# Editing an antibody Fv against a PIN family toxin

The target is a putative toxin-antitoxin system toxin component of the PIN family, from Candidatus Thiosymbion oneisti.

Target sequence: MRLVLDTNVLVSGFLSDISPPAQILNAMRDRTVTPVISSPVVAEYQAVLLRPVLRLDSSEVAEFLAALSDSALYIEPFPIDPDDFPDPSDLPFYATALAGLCPLVTGNRKHFPADGPVEILTPREAAEKLSQP

Starting Fv, numbered sequentially along each chain: VH: EVQLQESGPSLVKPSQTLSLTCSVTGDSLFWDSWSWIRKFPGNKLEYMGYIRYFGRIYYHPSLKSRISITRDTSKNQYYLQLNSVTTEDTATYYCARYHYDYWGQGTSVTVSS VL: DIVLTQSPATLSVTPGDSVSLSCRASQSIDYQLHWYQQKSHESPRLLIKYARKRLSGIPSRFSGSGSGTDFTLSINSVETEDFGMYFCQQANSLPLTFGGGTKLEIK

Predicted structure:
Amino acid sequence: MRLVLDTNVLVSGFLSDISPPAQILNAMRDRTVTPVISSPVVAEYQAVLLRPVLRLDSSEVAEFLAALSDSALYIEPFPIDPDDFPDPSDLPFYATALAGLCPLVTGNRKHFPADGPVEILTPREAAEKLSQP
Amino acid sequence: EVQLQESGPSLVKPSQTLSLTCSVTGDSLFWDSWSWIRKFPGNKLEYMGYIRYFGRIYYHPSLKSRISITRDTSKNQYYLQLNSVTTEDTATYYCARYHYDYWGQGTSVTVSS
Amino acid sequence: DIVLTQSPATLSVTPGDSVSLSCRASQSIDYQLHWYQQKSHESPRLLIKYARKRLSGIPSRFSGSGSGTDFTLSINSVETEDFGMYFCQQANSLPLTFGGGTKLEIK
């Protein structure tokens, strides 16, 4: 299953091994999930994960992002007019999911078009799909 | 491909510290969660805790005062310490990866005078 | 803590019989239930994750069903290599907990 993951899915997935975000991270390891990324998505991952409030070791963040990129499918973002998008800070994730023809996973569904061409999944909805036969 | 192997003493005296090592090959400890699970005489399994991404840890509440789980990512090893053991800690100890699709062989530990 | 109750404690069968092993949870765990096999002197082996999803390499005679509080592991036409202990384990809430096990033995 190809998925674009918003940054908060990664952060939440580090906290516990049984949460829906954690199930998605673990599914990347067994290759049932292929993360779909782009340059602006990876830049956002790095910027957020290095925020001092998270207190994450910078060399470990670099190691995580390198390994994520090695397992991921790289896609150039689909061009989207920022004025047509409800929240321009979320644009890179949506544009990458649109180009990748795959769902976007986010805990913040209201930031994205409800009836657009990109399927928007909560972490729980995505984890439920992974647990189905 | 992924292999886990427990090592440590098979006999520990009461009140001492039980120390076990899990050596991992075919995967990096940086990923997922790496757990300790024990099986008591009588086939009762108990989840003890884990270490995961960025060194995040969880301990079973009943063990929290005397358990420590640590790792050395450069050696690809993670560790269990259980302080102040009693005969009730006699068990087979397993290391395991999350989803528990990979387990070590298990190591039998007896706590006896 | 979520308590898992497995029944029966022991199940004696002849190879070729079909069997069902029960696991009941003390509260709803949705599909967050895993099944393990453990033979003598071996480590546990994951058979079924998320109540129904059989792992690669597990024979098709093994199947899982149920959700919420009532779960079943079915073995269609038991083979001699299937004898041993079977455990259920919940992954809905920490601490993770295991059932007491069902021993599948030859009659």

All structures and binding effects here are computational estimates that would take experiments to confirm.

## Round 1: heavy F30L

Heavy F30, in CDR-H1, rests against target E60 and F64. With leucine in its place, the design is predicted to bind better and becomes the parent.

Leucine keeps target E60 and trades F64 for E63. A smaller, nonplanar side chain may fit this helical surface more comfortably, though the swap in contacts does not settle why.

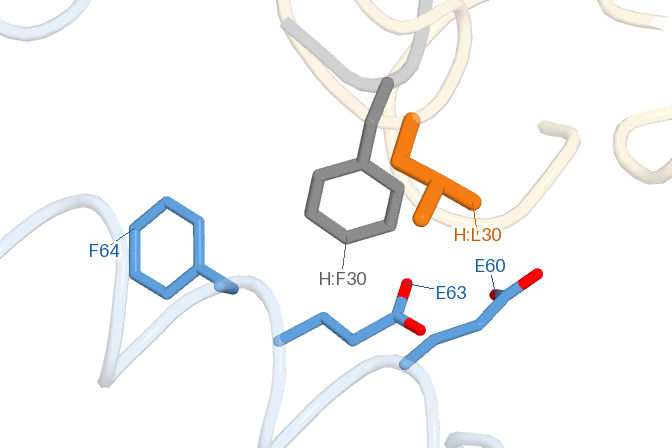
Heavy F30L beside target E60, E63 and F64, with the old side chain gray, the new one orange and target residues blue. Only one of the repeated predictions is pictured each time, with dashes for its possible hydrogen bonds; the text goes by what most predictions agree on, which may be fewer bonds.

## Round 2: heavy Y50L

Heavy Y50, in CDR-H2, lies against target D17. The leucine version comes out behind in the prediction, so tyrosine stays.

Leucine still reaches target D17, but heavy W31, heavy R52 and light K53 lose contact with target E63, F14 and Q132, respectively. The ring's bulk probably helps set how the antibody sits on the target.

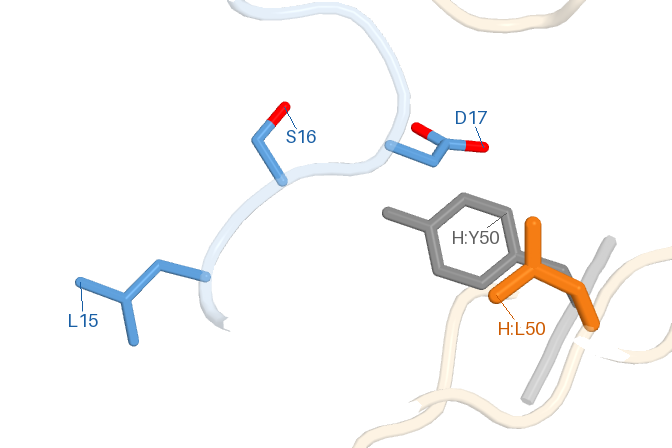
Heavy Y50L with target L15, S16 and D17.

## Round 3: light R52L

Light R52, in CDR-L2, touches P133 at the target's C-terminus. Leucine leaves predicted binding about the same, and the parent is kept.

The proline contact survives. Elsewhere, heavy Y50 gains a hydrogen bond to the target D17 backbone, while heavy R52 loses its packing with target F14. Either side chain can offer proline a nonpolar surface, so the charge seems dispensable.

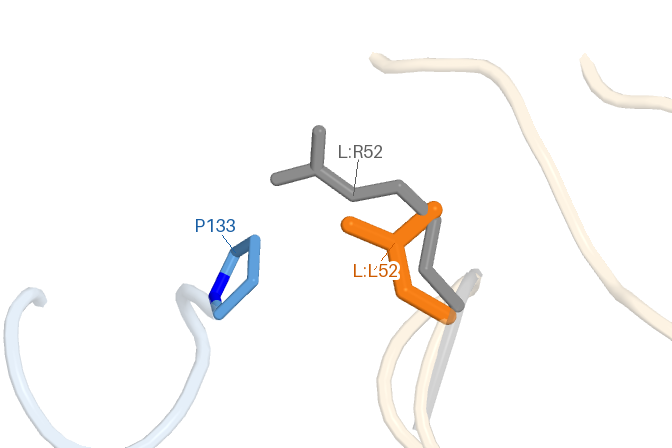
Light R52L with target P133.

## Round 4: heavy S33G

Heavy S33, in CDR-H1, sits against target D17. Removing its side chain is predicted to diminish binding, and the edit is dropped.

Glycine makes no lasting contact, and heavy R52 loses its hydrogen bonds to the backbone of target G13 and F14. New contacts, including a hydrogen bond from heavy Y50 to target D17, do not compensate. Glycine's flexibility may unsettle the neighboring loops.

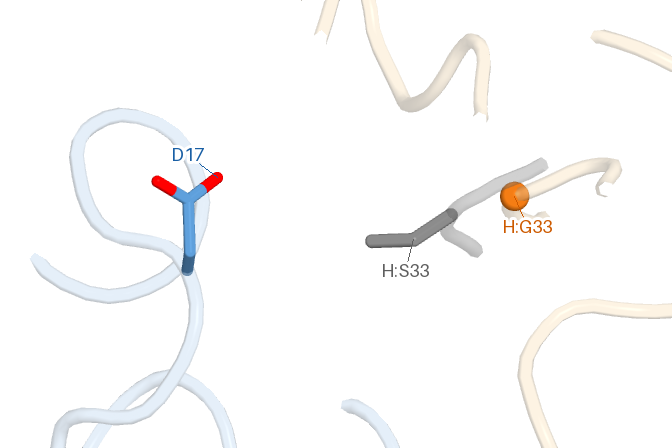
Heavy S33G with target D17.

## Round 5: light L94A

Light L94, in CDR-L3, makes a hydrophobic contact with target I18. The alanine variant is predicted to bind worse than the parent and is set aside.

Alanine hardly reaches target I18, and heavy R52 loses its hold on target F14. This position likely needs enough bulk to span the gap to the target loop.

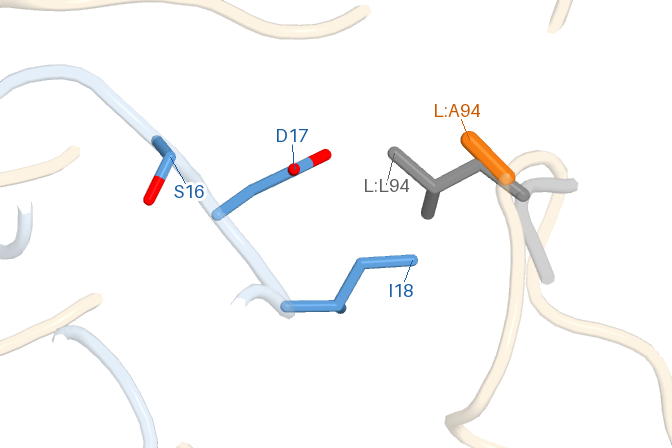
Light L94A with target S16, D17 and I18.

## Round 6: heavy Y53R

Heavy Y53, in CDR-H2, nestles among target F14, L25 and F64. Arginine comes out far behind in the prediction, and the parent stands.

The complex cannot be modelled reliably, so there are no new contacts to interpret. A reasonable inference is that this hydrophobic patch needs a broad ring to cover it, which a flexible, charged side chain cannot supply.

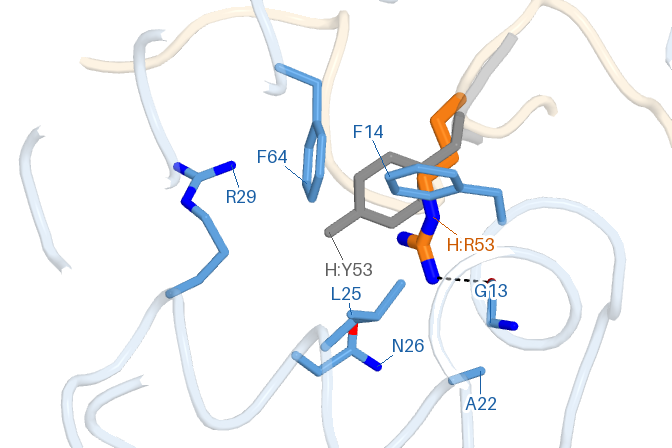
Heavy Y53R with target G13, F14, A22, L25, N26, R29 and F64.

## Round 7: heavy R56E

Heavy R56, also in CDR-H2, leans on target L15. Reversing its charge is predicted to diminish binding sharply, so arginine remains.

No trustworthy binding geometry emerges here either. Glutamate offers less nonpolar surface to target L15 and might be repelled by the acidic target D17 nearby, but both explanations are tentative.

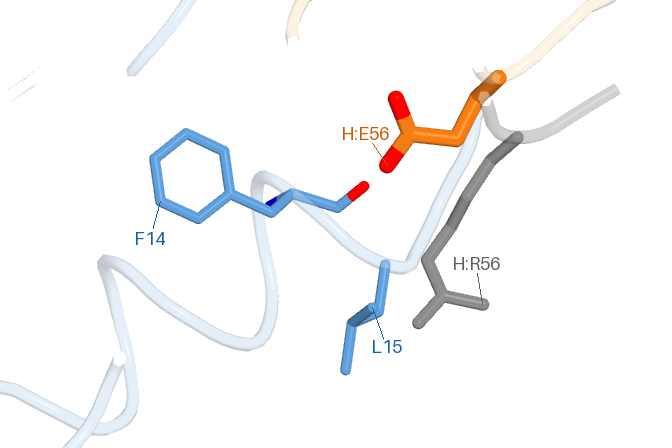
Heavy R56E with target F14 and L15.

## Round 8: light N92P

Light N92, in CDR-L3, only grazes target I18. With proline, the design is predicted to bind worse, and the edit is not kept.

Proline's contact is just as marginal. Heavy Y50 and R56 gain hydrogen bonds, but heavy R52 loses contacts with target F14 and S16. Proline's constrained backbone may reshape CDR-L3 and shift the fit indirectly.

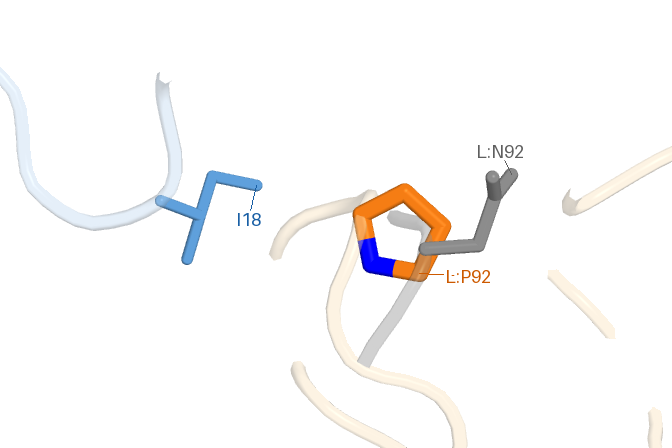
Light N92P with target I18.

## Round 9: heavy Y50V

This edit puts valine in place of heavy Y50, the ring against target D17. Predicted binding is far worse, and the parent keeps tyrosine.

Valine scarcely reaches target D17, and heavy R52 again loses packing with target F14, although heavy W31 and R56 gain hydrogen bonds. Taken with leucine, this suggests that reach matters: the shorter the replacement, the larger the penalty.

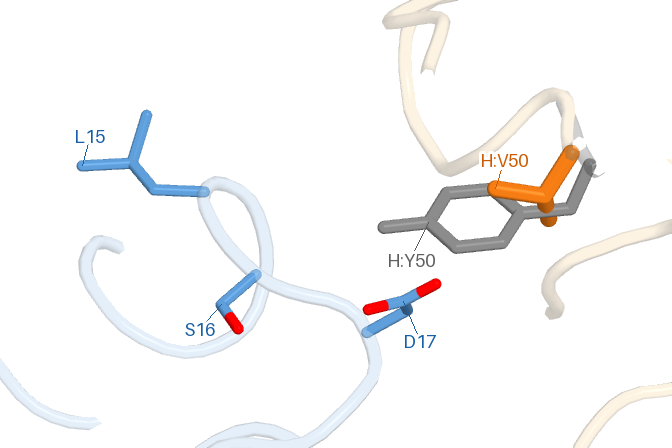
Heavy Y50V with target L15, S16 and D17.

## Round 10: light K49P

Light K49, a framework residue beside CDR-L2, forms a salt bridge with target D30. Proline falls behind the parent in the prediction and is discarded.

It has no consistent target contact, and the other contacts are unchanged. The missing charge pair is the simplest explanation, though proline could also strain the framework.

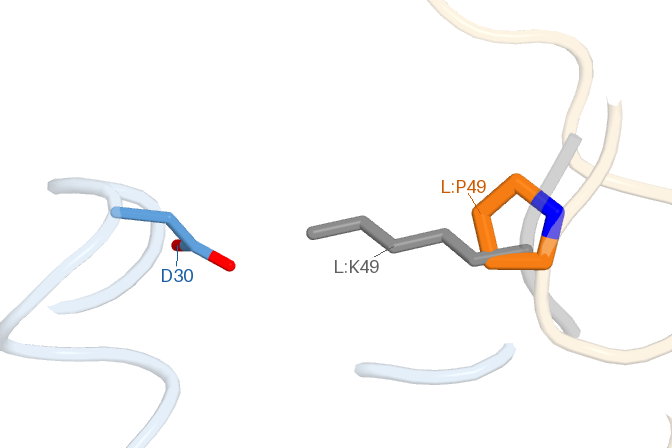
Light K49P with target D30.

## Round 11: heavy Y98S

Heavy Y98, in CDR-H3, touches target D17 and N26 and hydrogen-bonds to the D17 backbone. Serine is predicted to boost binding, and this design becomes the parent.

Serine itself only brushes those residues. However, target D17 gains a hydrogen bond from heavy S33, a backbone hydrogen bond from heavy Y50 and a salt bridge with heavy R52. Removing the ring probably lets the aspartate settle among these partners. A residue with good contacts of its own can still obstruct its neighbors.

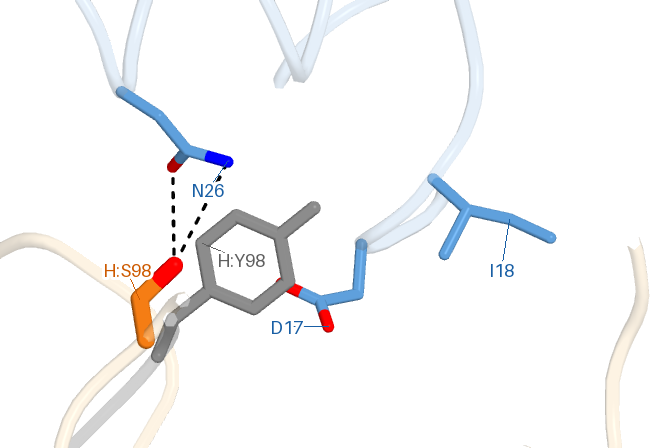
Heavy Y98S with target D17, I18 and N26.

## Round 12: heavy D32G

Heavy D32, in CDR-H1, lies alongside target R29 and forms a salt bridge with it. The glycine variant comes out behind in the prediction, so aspartate stays.

Glycine has little contact with target R29, and heavy S33 loses its hydrogen bond to target D17. The aspartate likely both pairs with the arginine and steadies its own loop.

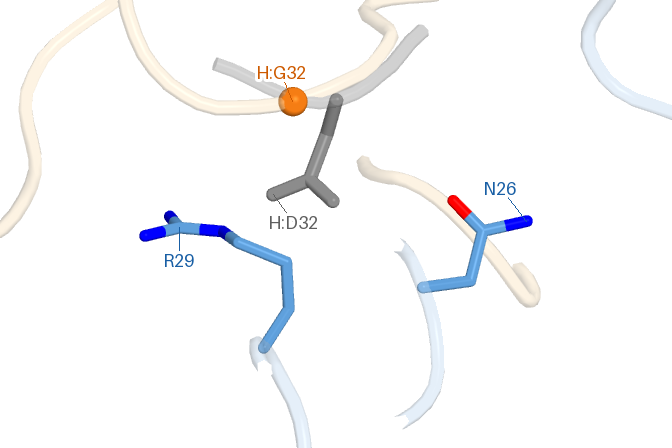
Heavy D32G with target N26 and R29.

## Round 13: heavy Y53G

Here glycine replaces heavy Y53, whose ring meets target F14, L25 and F64. The design is predicted to bind much worse and goes no further.

Only a faint contact with target F14 remains at this position. Heavy W31 picks up contacts with target L25 and M28, without rescuing the result. As with arginine, losing aromatic cover of the hydrophobic patch is the likely cost.

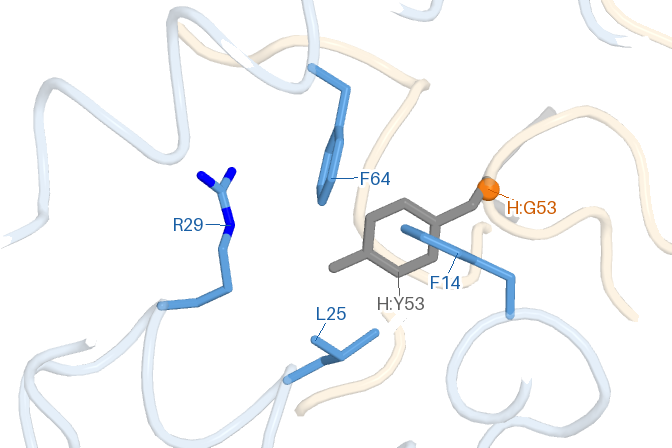
Heavy Y53G with target F14, L25, R29 and F64.

## Round 14: light L94Y

Light L94, still resting on target I18, changes to tyrosine. This design comes out ahead in the prediction and takes over as the parent.

Tyrosine keeps that contact and adds a hydrogen bond to the target D17 backbone. Light L96 now reaches target I18 and light Y50 meets target Q23, though light D30 moves near the like-charged target E128. Together with the alanine result, this suggests that the site rewards bulk, especially with a polar tip.

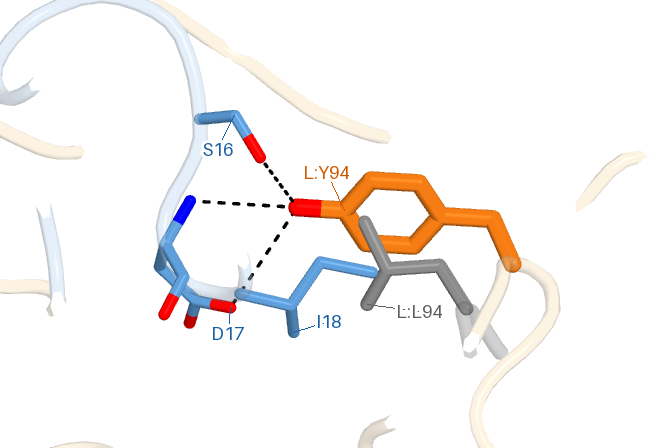
Light L94Y with target S16, D17 and I18.

## Round 15: light L96I

Light L96, in CDR-L3, contacts target I18 in the new parent. Isoleucine comes out about level in the prediction and is not adopted.

It keeps the contact, while heavy R52 loses a hydrogen bond to the target S16 backbone. Where the side chain branches appears to matter little.

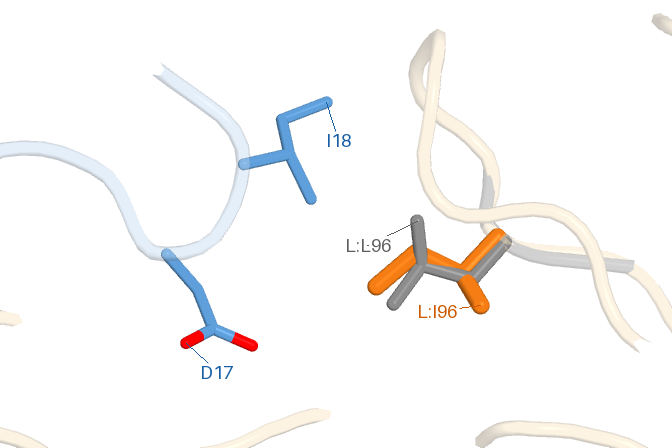
Light L96I with target D17 and I18.

## Round 16: light L96M

Methionine now replaces light L96 beside target I18. Predicted binding is essentially unchanged, so leucine stays.

Methionine also touches target I18, and the same heavy R52 hydrogen bond disappears. Hydrophobic side chains of about this size seem interchangeable here.

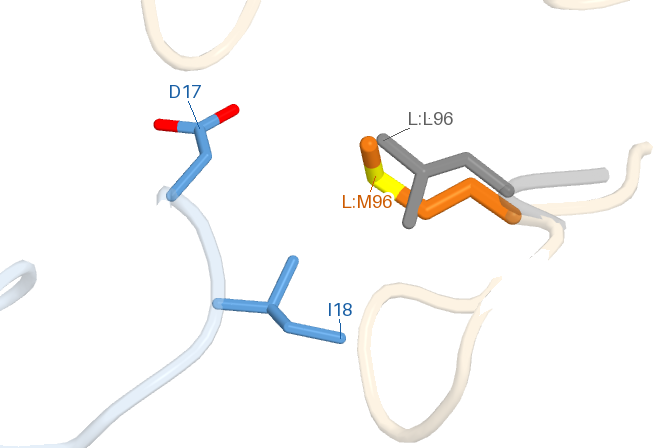
Light L96M with target D17 and I18.

## Round 17: heavy R56L

Heavy R56, which lies against target L15, changes to leucine. The variant is predicted to bind about as well as the parent, which is retained.

Leucine contacts both target F14 and L15. Positive charge therefore looks optional, and glutamate's penalty more likely came from putting an acid on a nonpolar surface.

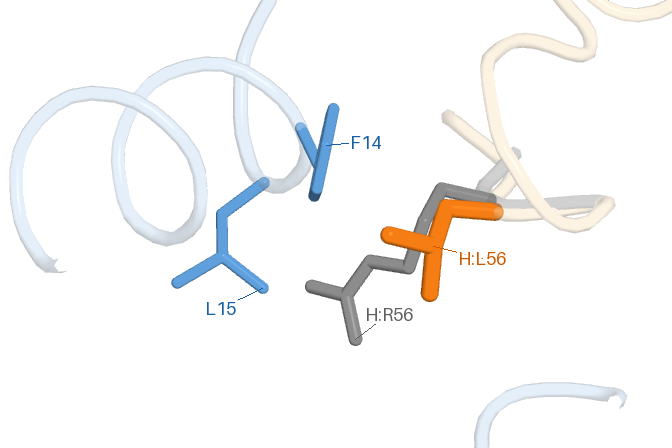
Heavy R56L with target F14 and L15.

## The final design and what the target wants

The best design carries heavy F30L + heavy Y98S + light L94Y. It is predicted to bind far better than the starting Fv, with a confidently modelled interface.

Final sequence: VH: EVQLQESGPSLVKPSQTLSLTCSVTGDSLLWDSWSWIRKFPGNKLEYMGYIRYFGRIYYHPSLKSRISITRDTSKNQYYLQLNSVTTEDTATYYCARSHYDYWGQGTSVTVSS VL: DIVLTQSPATLSVTPGDSVSLSCRASQSIDYQLHWYQQKSHESPRLLIKYARKRLSGIPSRFSGSGSGTDFTLSINSVETEDFGMYFCQQANSYPLTFGGGTKLEIK

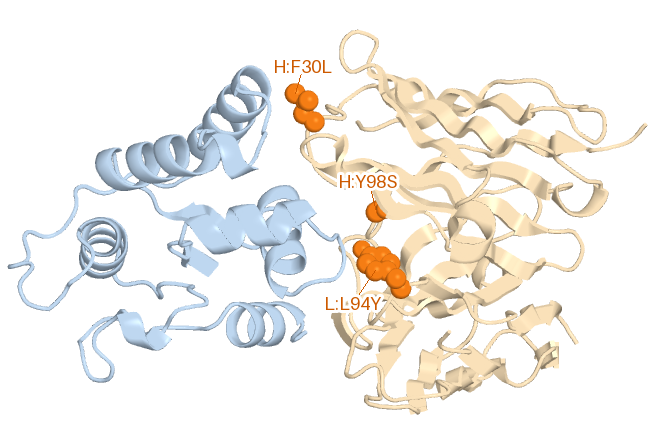
The final complex, with the target pale blue, the binder pale orange and the side chains changed from the start as orange spheres.

The predictions favor an aromatic ring at heavy 53 over target F14, L25 and F64. Heavy W31 and F54 flank this patch in the model, though neither was edited. At its edge, heavy 30 does better with leucine than phenylalanine.

Around target D17 and I18, they favor tyrosines at heavy 50 and light 94, serine at heavy 33, and a small residue such as serine at heavy 98 to leave room. Heavy R52, also unedited, hydrogen-bonds to the backbone of target G13, F14 and S16.

They also favor complementary charges: an acid at heavy 32 for target R29 and a base at light 49 for target D30. There is more freedom at light 52 and heavy 56, which accept leucine, and at light 96, which accepts isoleucine or methionine.

The changes to avoid, by these predictions, are removing the rings at heavy 50 or 53, placing an acid at heavy 56, shrinking light 94, and introducing glycine at heavy 32 or 33 or proline at light 49 or 92.